The target is the ATP synthase epsilon chain from Acidobacteriota.

Target sequence: MSQTIKLEVVTPERPVFSAEVAEVQFPTASRGYYGILPGHTPVMTEVGDGLLYYIQEGQKHWITVFGGFAEIGPDHVTILARESETMDMLDLERAEASRQRALKLLKDAQTEHDLAAAQAKLNASLIRLQAAGHPAGHGF

Starting nanobody: QLQLVESGGGLVQAGGSMRLSCAASGSIIGYLFGWHRQAPGKQRELVAAILGSVAAYDDSVKGRFTISRDNTKNTVYLQMNSLKVEDTAVYYCARFDLGLNPDTYWGQGTQVTVSS

Predicted complex (target, then binder):
């Protein structure tokens, strides 16, 4: 029998994804990747901004996660994220517009707080562009 | 502490090319890096940024400059082609640490002078 885990990704606005998957991988705050297989011990951890991957029917898929937190158990992974998008939700034109807005914010930043916020927005826009252009995106 | 060391600057004639290097004392994987420049009497401005395989460029350099990285050497590059006198500036490498304790690490800068 193939073992699976239930992956759920939710934001305050809506559920984003729910399915049985074979494996989940996501970035940690320290820039590594954390891999979750069926039977994993319980853990709660921060999810780094980036691309979460899951394996379904032998194929790798991605979901963007920003401001994320994971609750993991032996048969489930629940991701609570401020923002999250599946492949179907993201488009290249919107991702490019986001990059351009972030560049303008960087030019207009007047304080360290505004600069840090603009840098975070640029980072998020680049993650989205990588996702839009690279369905299996392992470039980070 | 993270150290960023720029090199490769100098004097070049207009229309020429130059490559800047930014050597990091630690891993560059997963970090947002940028090249900035500051001309005399002007504000420091972003020229290019890179995260993973995706880059962003200021309009003034798009098509002429290319940012890239070599993860095995922990080095970020800026290839500058078709240089113009207005590209004259001190060029700075930066790493942007994002998250709960955001911070920016800057190099000391390297002078690029483009003569006509």
């Amino acid at each position: 029998m193939s073992q699976t885990i239930k992956l759920e990704v939710v934001t305050p606005e809506r559920p984003v994804f729910s399915a049985e998957v074979a494996e989940v991988q996501f970035p940690t705050a320290s820039r590594g990747y954390y891999g979750i297989l069926p039977g994993h011990t319980p853990v709660m951890t921060e999810v780094g901004d980036g691309l979460l991957y899951y394996i379904q029917e032998g194929q790798k898929h991605w979901i963007t996660v920003f401001g994320g937190f994971a609750e993991i158990g032996p048969d489930h992974v629940t991701i609570l994220a401020r923002e999250s998008e599946t492949m179907d939700m993201l488009d290249l034109e919107r991702a490019e517009a986001s990059r351009q807005r972030a560049l303008k914010l960087l030019k207009d930043a007047q304080t360290e707080h505004d600069l840090a916020a603009a840098q975070a927005k640029l980072n998020a826009s680049l993650i989205r562009l990588q996702a839009a252009g690279h369905p299996a995106g392992h470039g980070f | 502490q993270l150290q960023l060391v720029e090199s490769g600057g100098g004097l070049v004639q207009a229309g020429g090319s130059m490559r800047l290097s930014c050597a990091a004392s630690g891993s560059i994987i997963g970090y947002l890096f940028g090249w900035h420049r500051q001309a005399p009497g002007k504000q420091r401005e972003l020229v290019a940024a890179i995260l993973g395989s995706v880059a962003a460029y200021d309009d003034s350099v798009k098509g002429r400059f290319t940012i890239s990285r070599d993860n095995t050497k922990n080095t970020v590059y800026l290839q500058m082609n078709s240089l113009k006198v207005e590209d004259t500036a001190v060029y700075y490498c930066a790493r942007f640490d994002l998250g709960l304790n955001p911070d920016t690490y800057w190099g000391q800068g390297t002078q690029v002078t483009v003569s006509s």

All structures and effects below are computed predictions, with no experiment to confirm them.

The first mutant is L51M in the binder's CDR2 (numbering is sequential along each chain). Leu51 rests against target Leu126 and Ile127. Put simply, L51M is predicted to make this binder stick far less tightly. No reliable pose emerges, but this hydrophobic helix surface may suit branched leucine better than flexible methionine.

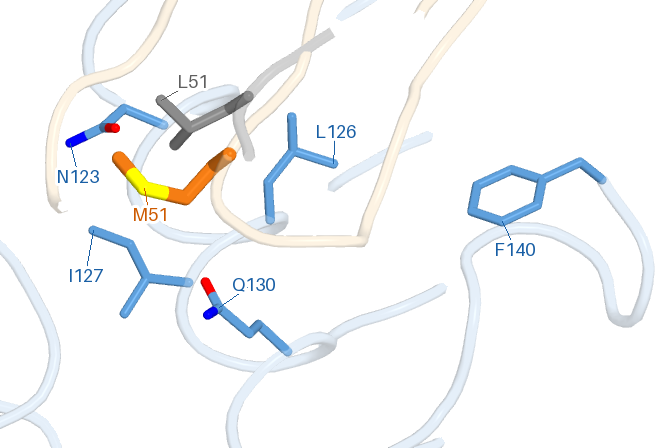
L51M beside target Asn123, Leu126, Ile127, Gln130 and Phe140, with the old side chain gray, the new one orange and target residues blue. Only one of the repeated predictions is pictured each time, with dashes for its possible hydrogen bonds; only those that persist from model to model count as bonds in the text.

Next come Y31G, D58N and F96W together. Binder Tyr31 and Phe96 lie against target Arg31 and Gln119, respectively, while Asp58 forms a salt bridge with target Lys107. This mutant is predicted to underperform the parent sequence. It cannot be placed with confidence, and the lost ring, lost charge or added bulk could each be responsible.

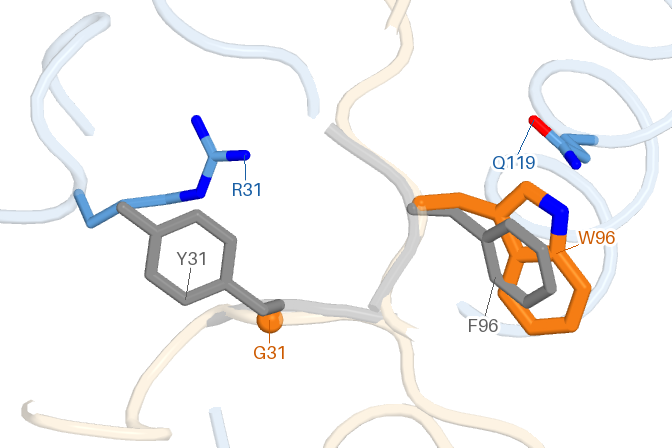
F96W and Y31G, laid onto the parent pose, with target Arg31 and Gln119.

Y57V replaces a CDR2 tyrosine that only grazes target Leu103. Predicted binding under Y57V is impaired. The mutant has no dependable pose, and so light a contact does not explain the loss.

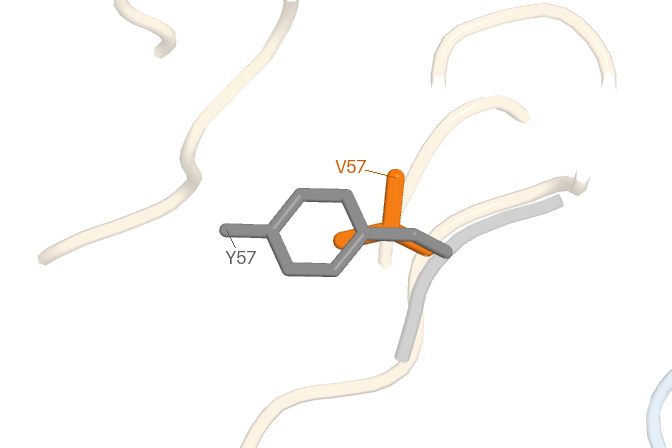
Y57V, with no target residue close enough to draw.

Y31F, A55T and D103K span all three binder loops. Tyr31 leans on target Arg31, the Ala55 backbone hydrogen-bonds to target Arg99, and Asp103 has no stable contact. Introducing these mutations is expected to raise binding greatly, and this becomes the parent sequence.

The pose shifts, with Phe31 just brushing target Ala29, Thr55 keeping the backbone bond and Lys103 making no steady contact. Binder Leu46 now meets target Leu106, and the Leu100 backbone bonds to target Glu46. Binder Leu98 trades target Gln119 and Ala120 for Asp49. The gain may come from this reseating, but no single mutation can be credited.

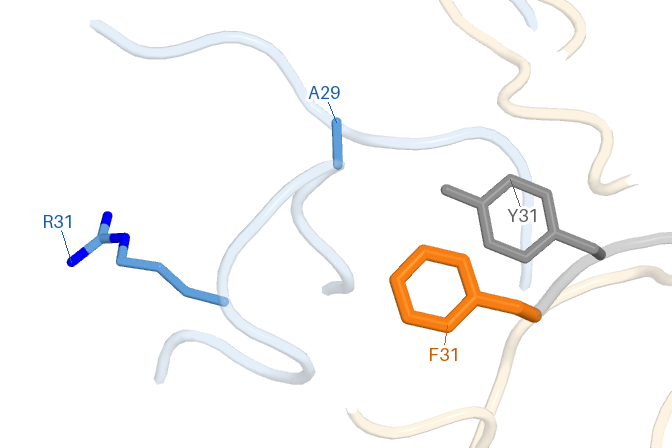
Y31F with target Ala29 and Arg31.

The next mutant combines V54A, Y57R and G99S. Val54 sits against target Leu126, Leu129 and Gln130, Tyr57 grazes target Leu103, and the Gly99 backbone bonds to target Asp49. Placed in the parent sequence, these mutations shift predicted binding unfavorably. Ala54 and Arg57 keep the same neighbors, but Ser99 meets target Ala29 instead, and binder Leu46 leaves target Leu106. The lost backbone bond or thinner hydrophobic packing could be the cost.

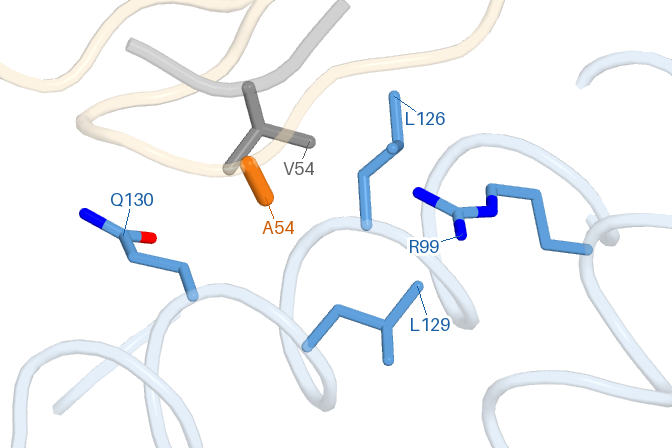
V54A with target Arg99, Leu126, Leu129 and Gln130.

N101G removes a CDR3 side chain that scarcely reaches target Glu46. After N101G, the binder is predicted to bind more loosely. Gly101 has no steady contact, and the pose shifts. Despite some new contacts, binder Leu51, Leu98 and Leu100 lose their links to target Gln130, Asn123 and Glu46, respectively. Glycine may leave this part of the loop too flexible.

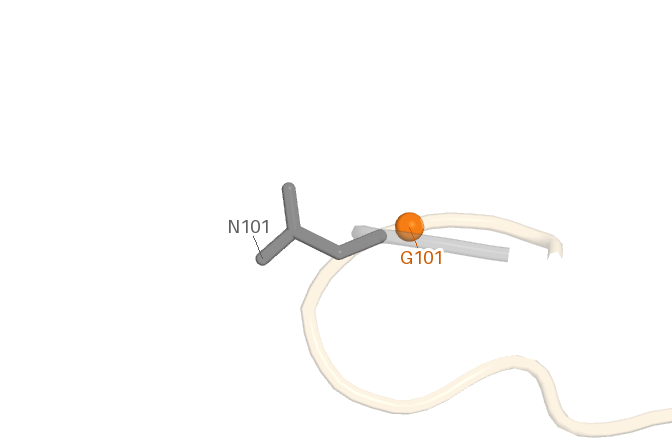
N101G, with the parent laid onto the new pose and no target residue near enough to draw.

F31M, D58Q and G99H alter residues that, respectively, brush target Ala29, pair with target Lys107 and bond to target Asp49. In short, the modelled binder sticks less tightly. In a shifted pose, Met31 still brushes target Ala29, and His99 settles against it without the Asp49 bond. Gln58 bonds to the backbone of target Leu103, plausibly a poor substitute for a salt bridge, though its effect is not isolated.

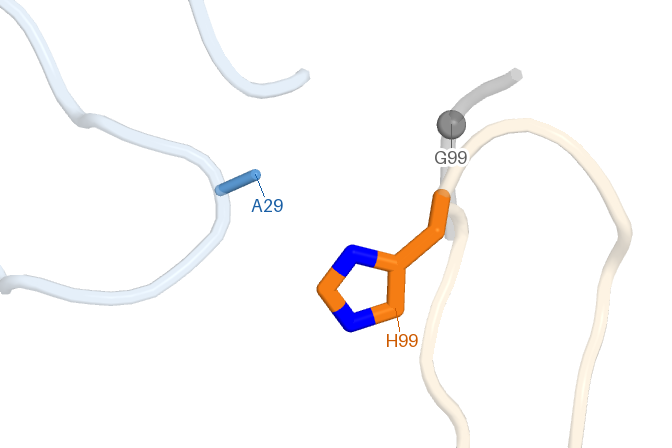
G99H near target Ala29, with the parent laid onto the new pose.

A49L enlarges a CDR2 residue in light contact with target Leu122 and Leu126. Assessed against the parent sequence, this mutant is predicted to perform far worse. No trustworthy pose results, perhaps because there is little room here beyond a methyl group.

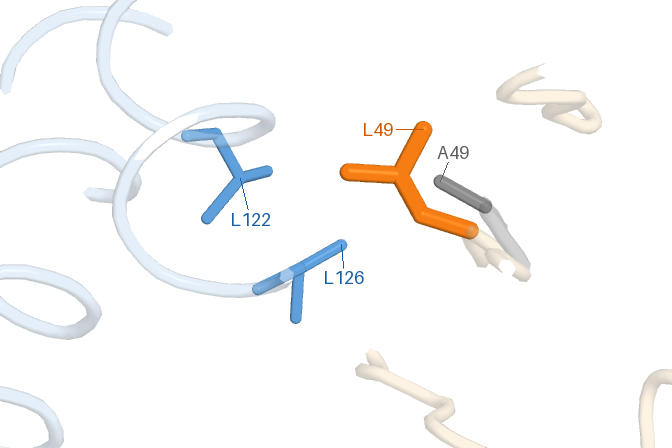
A49L with target Leu122 and Leu126.

Now take V54Y, L98Y and N101H. Val54 contacts target Leu126, Leu129 and Gln130, Leu98 contacts target Asp49 and Asn123, and Asn101 skims target Glu46. Computed binding under these mutations is severely impaired. Of those partners, Tyr54 keeps only Gln130, Tyr98 only Asp49, and His101 none. The rings may be too bulky to sit where the aliphatic side chains do.

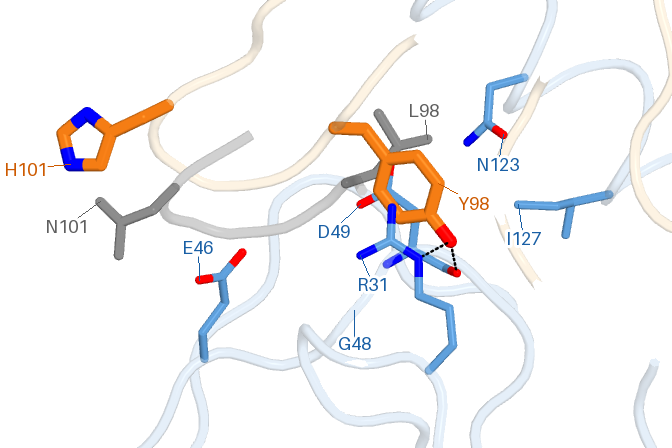
L98Y and N101H with target Arg31, Glu46, Gly48, Asp49, Asn123 and Ile127.

L98G strips away the CDR3 side chain lying against target Asp49 and Asn123. Introducing L98G is predicted to raise binding, so it joins the parent sequence.

Gly98 only skims those two residues. However, binder Phe31 gains target Gly32, Phe96 gains target Ala120, and Thr104 hydrogen-bonds to target Gln119, while binder Leu51, Val54 and Leu100 each lose a contact. A greasy leucine may be poorly matched to two polar neighbors, and glycine could let the loop settle more comfortably.

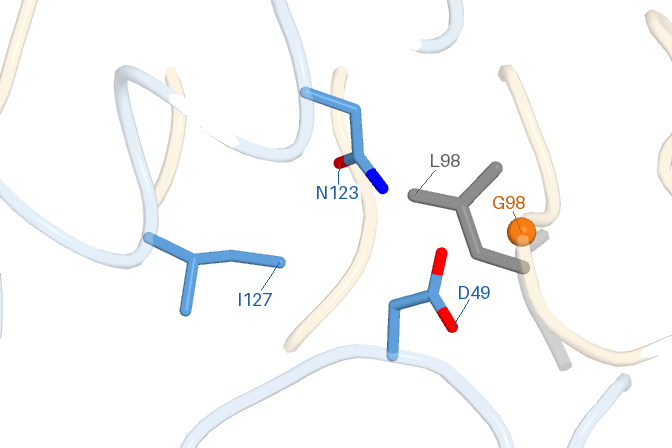
L98G with target Asp49, Asn123 and Ile127.

G98I, G99R and N101R all fall in CDR3. Gly98 skims target Asp49 and Asn123, Gly99 bonds to that same aspartate, and Asn101 grazes target Glu46. In the parent sequence, they shift predicted binding sharply for the worse. Ile98 meets target Ala120, Arg99 meets target Ala29, and Arg101 finds no steady partner. Neither arginine pairs with the nearby acids, so the loop seems to lose its backbone bond without compensation.

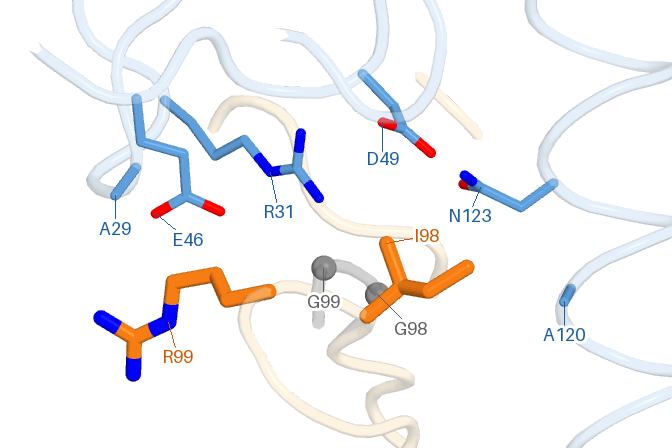
G99R and G98I near target Ala29, Asp49, Ala120 and Asn123, with the parent laid onto the new pose.

G52N adds an amide where CDR2 just reaches target Gln130. After G52N, the binder is expected to bind about as before, and the parent sequence stays. Asn52 hydrogen-bonds to target Gln130 and touches target Phe140, while binder Val54 regains target Leu126. The cost of desolvating the amide may cancel these gains.

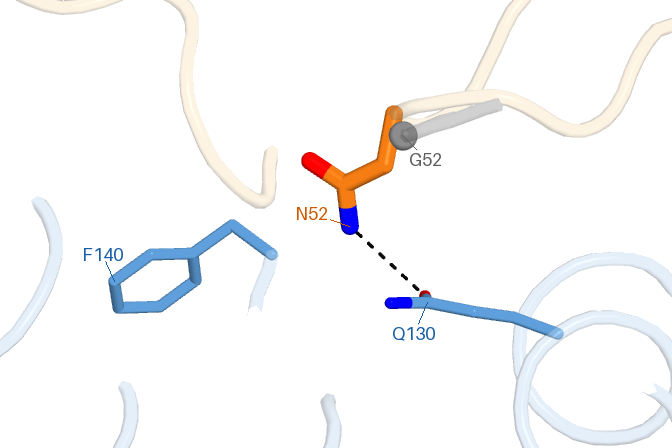
G52N with target Gln130 and Phe140.

Next are F31T, A56M and Y57V. Phe31 now covers target Ser30, Arg31 and Gly32, Ala56 nestles against target Arg99 and Leu103, and Tyr57 grazes that leucine. Put simply, the trio is predicted to loosen the binder's grip. Of those partners, Thr31 keeps only Arg31, Met56 only Leu103, and Val57 none. Binder Thr55 also loses its bond to target Arg99. Y57V is unfavorable alone in the starting design, so the other two need not be to blame.

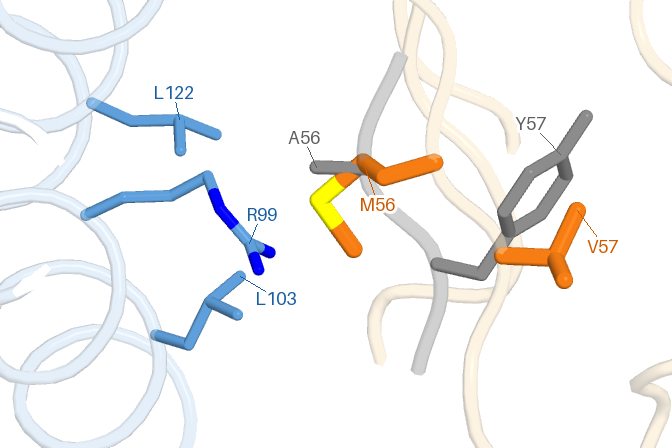
A56M and Y57V with target Arg99, Leu103 and Leu122.

L32I, V54G and G99S come together. Leu32 contacts target Asn123, Val54 contacts target Leu129 and Gln130, and Gly99 bonds to target Asp49. This mutant falls far short of the parent sequence in the prediction. Ile32 adds target Leu126, but Gly54 hardly reaches target Gln130, and Ser99 only skims target Asp49, Gly67 and Arg82. Losing both the valine packing and the backbone bond is a plausible cause.

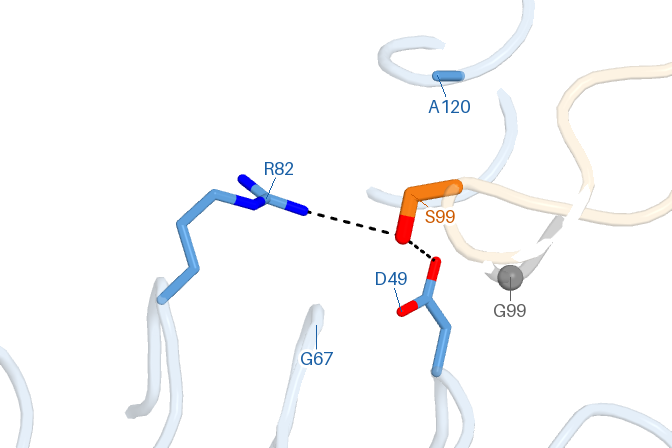
G99S with target Asp49, Gly67, Arg82 and Ala120, the parent laid onto the new pose.

I29Y changes a CDR1 residue lightly touching target Gly32 and Tyr33. Predicted binding under I29Y is preserved, and the mutation is not carried forward. Tyr29 lies against target Tyr33, a contact that may be too peripheral to matter.

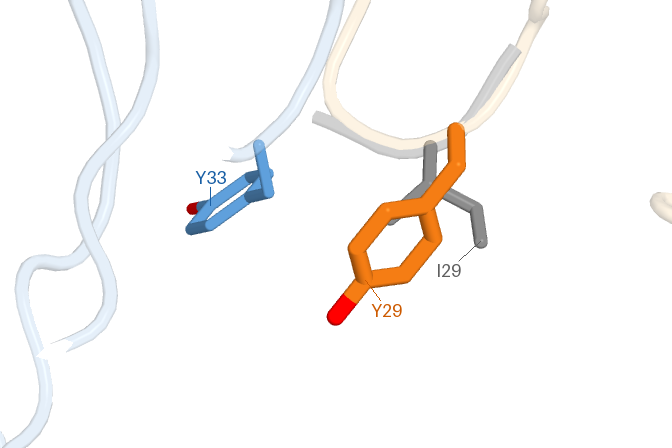
I29Y with target Tyr33.

Another mutant carries F31Y, R95Q and G99H. Phe31 covers target Ser30 through Gly32, Arg95 bonds to the backbone of target Ser30, and Gly99 bonds to target Asp49. Introducing them is expected to lower binding greatly. Tyr31 keeps only target Arg31, to which Gln95 now bonds, while His99 meets target Ala29 and bonds to target Glu46. Several backbone bonds also appear, but binder Leu100 loses target Gly68. The new polar contacts apparently cannot replace the original fit.

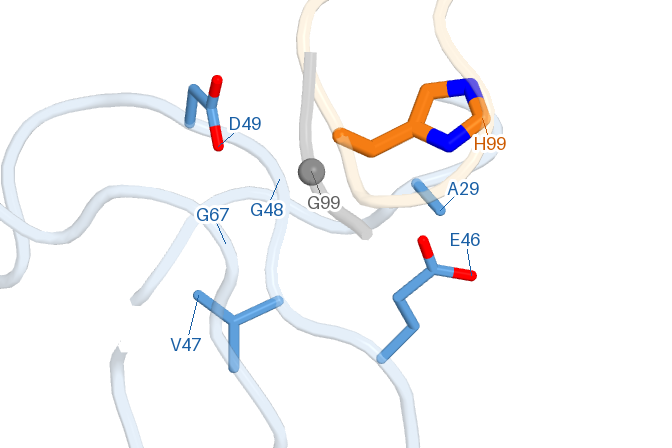
G99H with target Ala29, Glu46, Val47, Gly48, Asp49 and Gly67.

The best design overall carries Y31F, A55T, L98G and D103K, and is predicted to bind far better than the start, with a confidently modelled interface.

Final sequence: QLQLVESGGGLVQAGGSMRLSCAASGSIIGFLFGWHRQAPGKQRELVAAILGSVTAYDDSVKGRFTISRDNTKNTVYLQMNSLKVEDTAVYYCARFDGGLNPKTYWGQGTQVTVSS

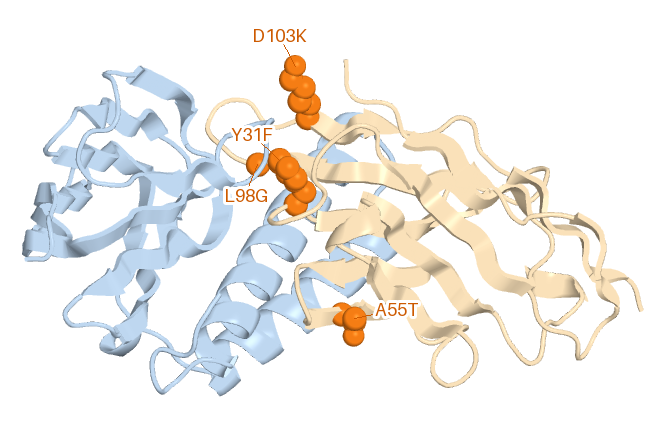
The final complex, with the target pale blue, the binder pale orange and side chains that differ from the start as orange spheres.

Against this target's helices, the predictions favor compact hydrophobic binder residues: Leu46 on Leu106, Leu51 on Leu126 and Ile127, Val54 on Leu129 and Gln130, and Ala56 on Arg99 and Leu103. Binder Leu32 and Phe96 cover target Asn123, and an acid at position 58 pairs with target Lys107. Elsewhere, binder Phe31 and Arg95 hold the target's Ser30 loop, and Leu100 covers target Gly67 through Phe69.

The predictions also favor glycine at binder position 98 and probably at 99, where every replacement loses that residue's bond to target Asp49, though always alongside other mutations. They argue against methionine at 51, bulk at 49, and trimming Tyr57 or Asn101, however light their contacts look. Extra contacts at binder positions 29 and 52 bring no predicted gain.